Engineer: The site on our target, the ICEBs1 excisionase from Bacillota, mixes greasy side chains with acidic and basic ones, spread over helices and loops. A binder has to cover the nonpolar parts without stranding a charge away from water. Ours is an antibody Fv with heavy (HC) and light (LC) chains, each numbered sequentially rather than by an antibody scheme.

Target: MNAKTDDVFVRSAELQEMLGVKRTKAFLIIKQLNKELADKGYITIRGRVPRKYFYERLGIVGAKA

Starting design: VH: EVQLVESGGGLVKPGGSLKLSCAASGFTFSDHFMSWVRQTPEKRLEWVATISSDGGSTYYPDSVKGRFTISRDNAKNSLYLQMSSLRSEDTAMYYCARADFDIKDMVLQFYWGQGTSVTVSS VL: EIVLTQSPALMAASPGEKVTITCSVSLSGSYGYLFWYQQKSETSPKPWIYGTSKLASGVPVRFSGSGSGTSYSLTISSMEAEDAATYYCQQAHYILWTFGGGTKLEIK

Predicted complex (target, then binder):
């Protein structure tokens, strides 16, 4: 399992492992999530998505931090 | 129609080896991470191995690491599990599983095959 | 180590009764994708609920899922005979999969 490199953001390598998708699909997912955030007026960073938004959008629920 | 068909199970003595196969059809096999999951006689479900879509990464729990090897042949749409140093606790029904992510709905799910039975007994 | 504890391990319900099955996660992670599976005798587990609350294709609307933190549940609003099965919860934490021990649900 690849270790995460950014607790605030999810990037392609981590997303591939979390969702079992290949690299190209991981980029498409990140692109789609960032488009949603940009449409809401948020500033986005290419190639990564805020972890909190990723969890909320996918319906991922975790234990308390 | 998506199909995952496992084969290669059987009876084997402790310390022996066995290679399981999973034939995939009805989807683009090379787009998907693939996994093996097993169900023991006590009906407990246990993850066994995962392989990335291109085969470049493999993952195992400690219980099988060093004894089991997951592999794939994307040209043949086939997934494999090479098992060695088998123990009685490896007795289980072994399932091939496909990871599937639907980007339209942002949903992860897994599809399971029918299973192949492995019995490790003296 | 993450352990999923399902409760009850075994239960029975009459047709029409509300059924609730729970899944408790023993250790919090920063993330977890929770699934439910239905398994009937001699078949592979079938995806039933994913993302805590989303029904898989073909799952009757009498089923629902909910939960947060360390406590999750699968609910049947009105039990039917065809719902008799074993239900498993699963958490996917990255590619590490952990399963609950199962809840066997029988029809009275």

Analyst: Every structure and outcome here is a prediction, with no measurement behind it. Each round compares one mutation with the template, the best design so far.

Engineer: HC F33, in CDR-H1, rests on target loop residues G20 and V21. What's the verdict on HC F33I?

Analyst: Unfavorable: predicted binding is weaker. The variant has no reliable pose, so its contacts are unknown. Glycine leaves the target's backbone exposed, and a flat ring probably covers it better than branched isoleucine can.

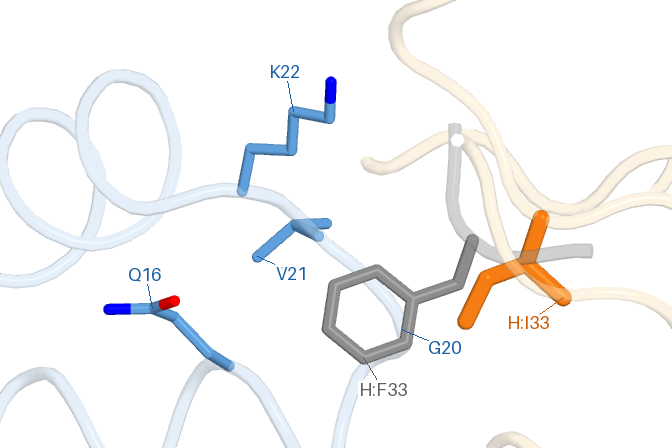
HC F33I near target Q16, G20, V21 and K22, with the old side chain gray, the new one orange and target residues blue. Throughout, dashed lines are the polar contacts of just the one model drawn; the text follows the consensus of the predictions, so the two can differ.

Engineer: Does HC F33H, with a different ring against target G20 and V21, enhance binding?

Analyst: No, it reduces predicted binding, and the placement is again uncertain. Histidine is flat but smaller and more polar, which suggests the ring's nonpolar surface matters along with its shape.

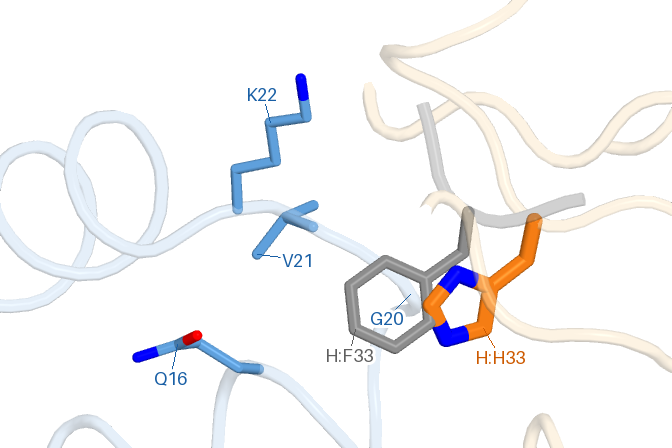
HC F33H near target Q16, G20, V21 and K22.

Engineer: HC M106, in CDR-H3, lies against target I29, Q32, L33, R57 and L58. What does HC M106D do to affinity?

Analyst: It lowers the expected affinity, leaving no trustworthy pose. Target R57 might seem a partner for an acid, but the surroundings are largely greasy. Short, charged aspartate would likely lose packing and be costly to bury.

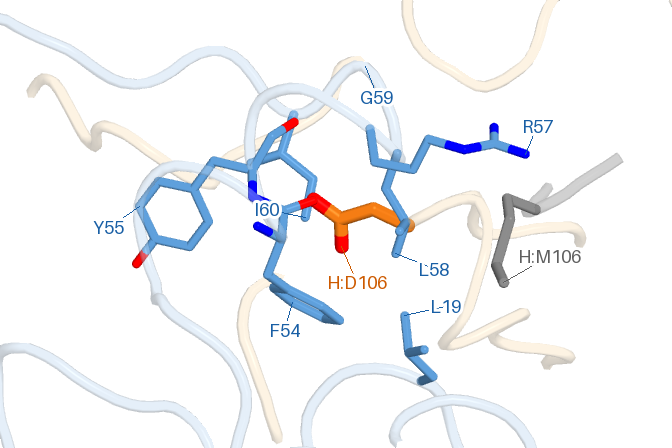
HC M106D laid onto the earlier design's pose, with target L19, F54, Y55, R57, L58, G59 and I60.

Engineer: HC S53, in CDR-H2, only grazes target K22. With HC S53Q, would binding suffer?

Analyst: Yes, it is predicted to suffer, and the complex is poorly defined. The longer glutamine may crowd the loop around target K22, which forms a salt bridge with HC D31 in the template.

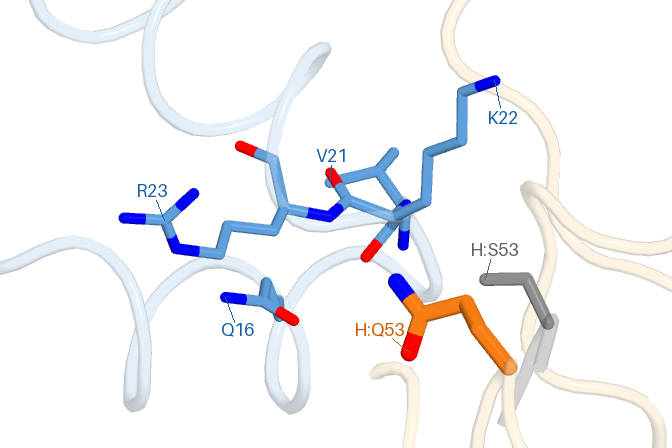
HC S53Q laid onto the earlier design's pose, with target Q16, V21, K22 and R23.

Engineer: HC Y59, also in CDR-H2, hydrogen-bonds to target E17. After HC Y59I, does the binder attach better?

Analyst: No, it attaches less well in the prediction, with no dependable pose. Isoleucine's side chain cannot donate a hydrogen bond, so the target's carboxylate presumably loses a partner.

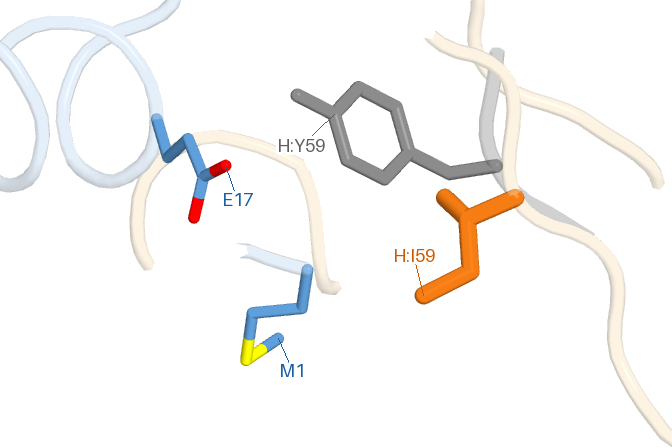
HC Y59I laid onto the earlier design's pose, with target M1 and E17.

Engineer: HC L108, in CDR-H3, leans on target L19. Would HC L108V be a stronger or weaker candidate?

Analyst: Weaker, the prediction suggests, and its position on the target is unresolved. Valine is still nonpolar but one carbon shorter, so it may fall short of target L19.

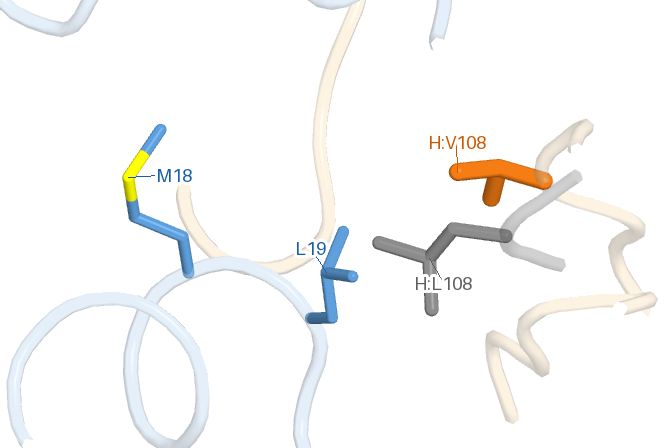
HC L108V near target M18 and L19.

Engineer: Next door, HC Q109 has no lasting contact with the target. What's the verdict on HC Q109S?

Analyst: Favorable: predicted binding is stronger, and HC Q109S enters the template. Serine makes no consistent contact either, so the interface doesn't explain the gain. A smaller residue might help CDR-H3 settle, but that is conjecture.

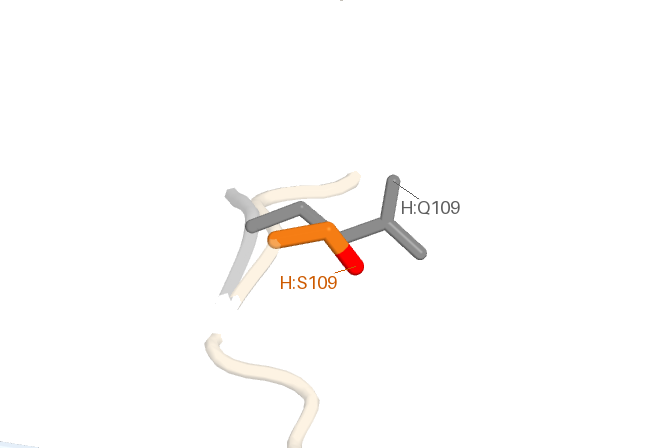
HC Q109S, with no target residue close enough to be drawn.

Engineer: Back to HC M106, against target I29, Q32, L33, R57 and L58. Does HC M106L enhance binding?

Analyst: No, it sharply reduces predicted binding, and no convincing pose emerges. With both aspartate and leucine losing, avoiding charge is apparently not enough. Methionine's long, flexible, unbranched chain may fit between the target's helices where a forked one cannot.

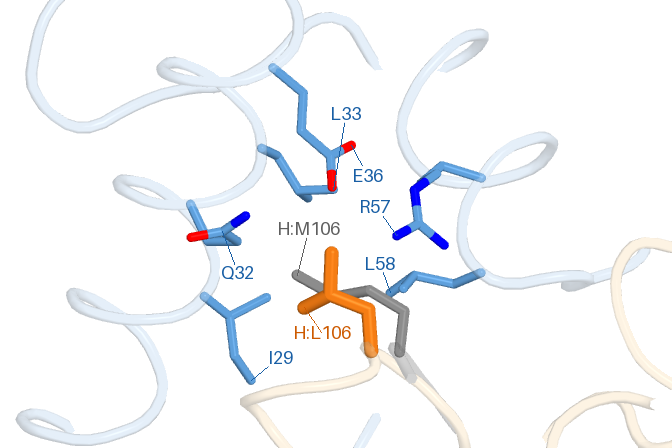
HC M106L near target I29, Q32, L33, E36, R57 and L58.

Engineer: LC G29, in CDR-L1, brushes A63 and A65 in the target's tail. What does LC G29I do to affinity?

Analyst: Expected affinity falls steeply, and the docking is uncertain. Glycine permits backbone angles that isoleucine resists, so the mutation may distort the loop or simply leave too little room for the tail.

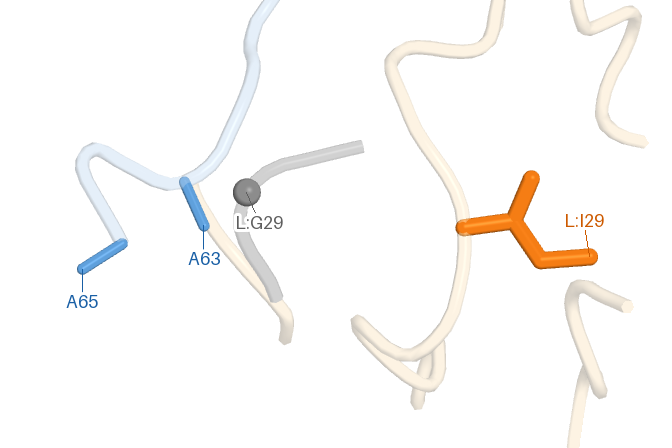
LC G29I laid onto the earlier design's pose, with target A63 and A65.

Engineer: HC D105, in CDR-H3, makes only glancing contact with target R57. With HC D105S, would binding suffer?

Analyst: No, it is predicted to hold about steady, and the template keeps aspartate. Serine skims target R57 in the same way. The opposite charges probably contribute little, as is common for a loose pair exposed to water.

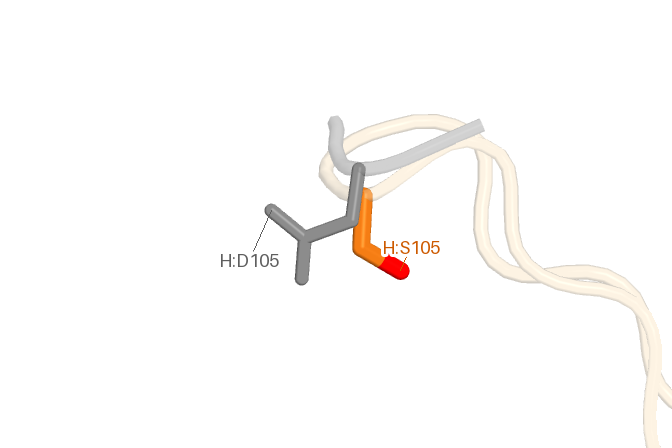
HC D105S, with no target residue close enough to be drawn.

Engineer: LC A92, in CDR-L3, has no persistent target contact. After LC A92L, does the binder attach better?

Analyst: Yes, it is predicted to attach better, so LC A92L joins HC Q109S in the template. Leucine just reaches target M18, a suitably nonpolar neighbor. So light a touch may not explain everything; the larger side chain could also support the surrounding loops.

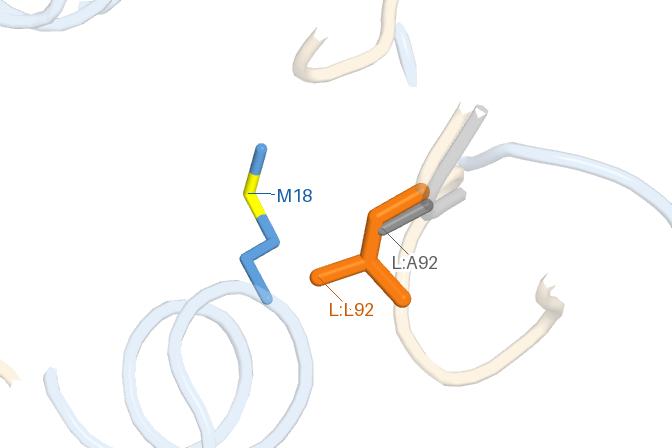
LC A92L near target M18.

Engineer: In this template, HC F101 of CDR-H3 sits against target L19, V21, I29 and L58, and has a backbone hydrogen bond with target K25. Is HC F101W a stronger or weaker candidate?

Analyst: Much weaker, by prediction, with no credible pose. Those target residues form a hydrophobic hollow that phenylalanine may already fill, leaving no space for tryptophan's double ring.

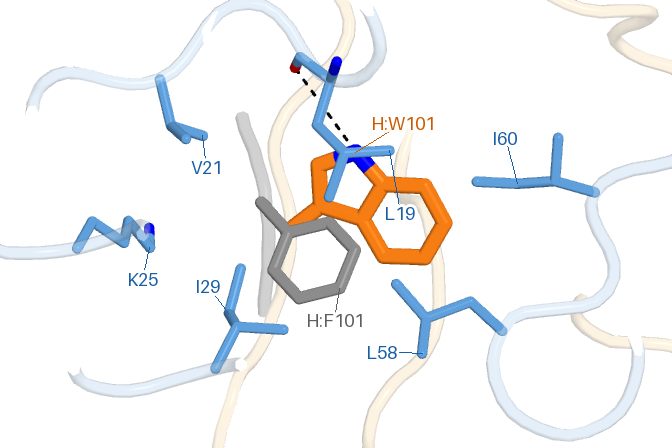
HC F101W near target L19, V21, K25, I29, L58 and I60.

Engineer: And the verdict on HC F101E, where the ring meets that same hollow?

Analyst: Strongly unfavorable: predicted binding is far weaker, and the variant cannot be placed reliably. Glutamate would put a charge among hydrocarbon side chains. Taken with tryptophan, this suggests the spot selects for both size and nonpolar character.

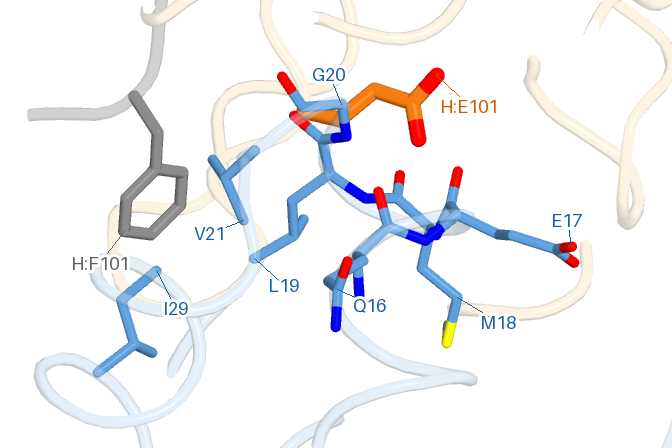
HC F101E laid onto the earlier design's pose, with target Q16, E17, M18, L19, G20, V21 and I29.

Engineer: LC L96, in CDR-L3, doesn't touch the target consistently. Does LC L96P enhance binding?

Analyst: No, predicted binding drops heavily and the pose is unclear. No direct contact accounts for that. Proline restricts the backbone and removes its amide hydrogen, which could misshape the loop holding LC Y94 against target E14 and M18.

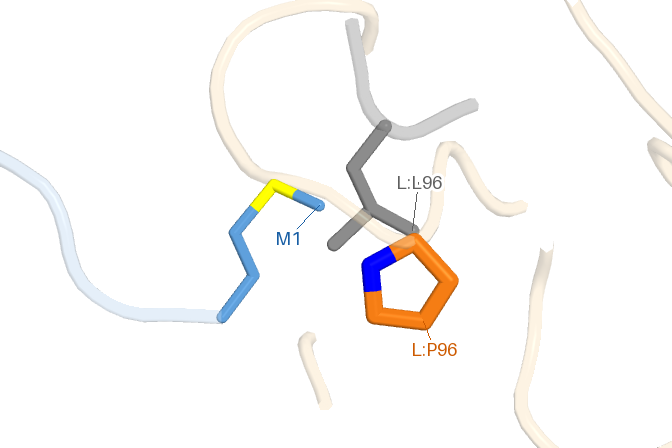
LC L96P laid onto the earlier design's pose, with target M1.

Engineer: HC F33 still covers target G20 and V21. What does HC F33L do to affinity?

Analyst: It greatly reduces predicted affinity. Leucine keeps target G20 but loses V21. Target E17 also loses its hydrogen bond to HC Y59 and its packing with LC I95, while LC T52 gains a hydrogen bond to the backbone of target G59. The binder seems to shift, and all the replacements here point to a need for a broad, flat, nonpolar face.

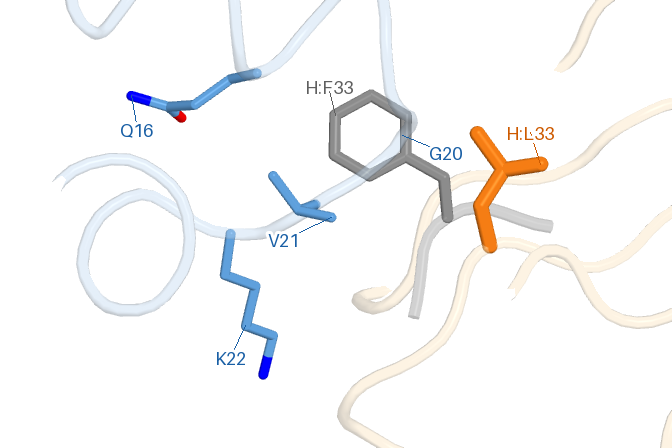
HC F33L near target Q16, G20, V21 and K22.

Engineer: The template retains the hydrogen bond from HC Y59 to target E17. With HC Y59L, would binding suffer?

Analyst: Yes, severely, according to the prediction, which offers no firm pose. Like isoleucine, leucine lacks tyrosine's reach and hydroxyl. The lost hydrogen bond is a likely cause, though neither mutation separates it from the loss of the ring.

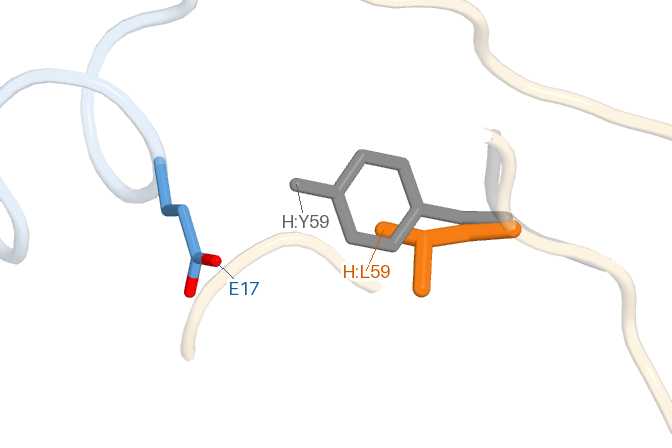
HC Y59L laid onto the earlier design's pose, with target E17.

Engineer: LC Y33, in CDR-L1, nestles against target L58 and I60. After LC Y33F, does the binder attach better?

Analyst: Yes, predicted attachment improves, and LC Y33F goes into the template. The ring keeps target L58 and I60 and adds L19, while HC F33 gains a backbone-to-backbone hydrogen bond with target G20. Shedding a hydroxyl probably lets the ring settle more comfortably into this greasy patch.

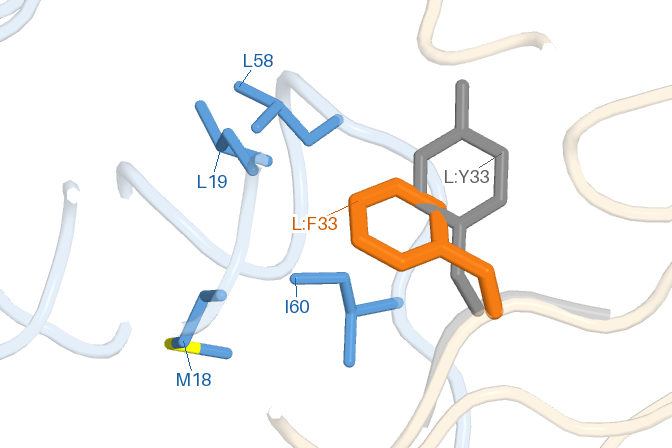
LC Y33F near target M18, L19, L58 and I60.

Engineer: Which design comes out best overall?

Analyst: The one carrying HC Q109S + LC A92L + LC Y33F. It is predicted to bind far better than the start, though confidence in its modelled interface is only moderate.

Final design: VH: EVQLVESGGGLVKPGGSLKLSCAASGFTFSDHFMSWVRQTPEKRLEWVATISSDGGSTYYPDSVKGRFTISRDNAKNSLYLQMSSLRSEDTAMYYCARADFDIKDMVLSFYWGQGTSVTVSS VL: EIVLTQSPALMAASPGEKVTITCSVSLSGSYGFLFWYQQKSETSPKPWIYGTSKLASGVPVRFSGSGSGTSYSLTISSMEAEDAATYYCQQLHYILWTFGGGTKLEIK

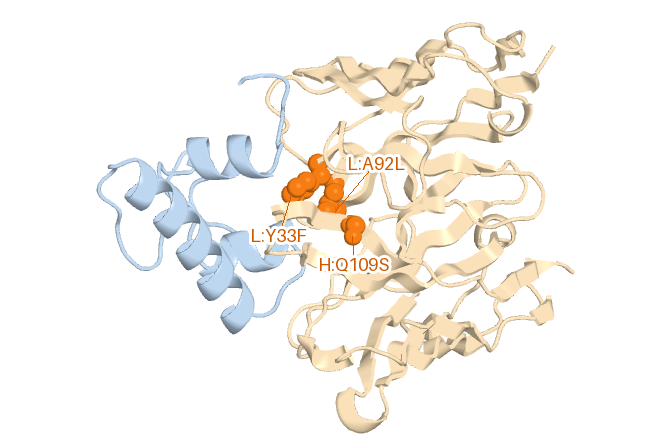
The whole final complex, with the target pale blue, the binder pale orange and the side chains that differ from the start as orange spheres.

Engineer: So what does this target want from a binder?

Analyst: The predictions favor closely fitted nonpolar side chains over target L19, I29, L58 and I60: phenylalanine at HC 101 and LC 33, flexible methionine at HC 106, and leucine at HC 108. Target G20 and V21 are best served by the flat ring of HC F33.

Around that core, the modelled polar anchors are HC Y59 with target E17, LC Y94 with target E14, and HC D31 with target K22, though only the first was varied. LC S30, G69 and Y72 hydrogen-bond to the backbone of the target's tail. The predictions also favor small residues at HC 53, HC 109 and LC 29, and leucine at LC 92, while the charge at HC 105 appears dispensable.

They argue against acids in the hydrophobic core, changes to the size or branching of its well-fitted side chains, aliphatic replacements for HC F33 or Y59, and proline at LC 96.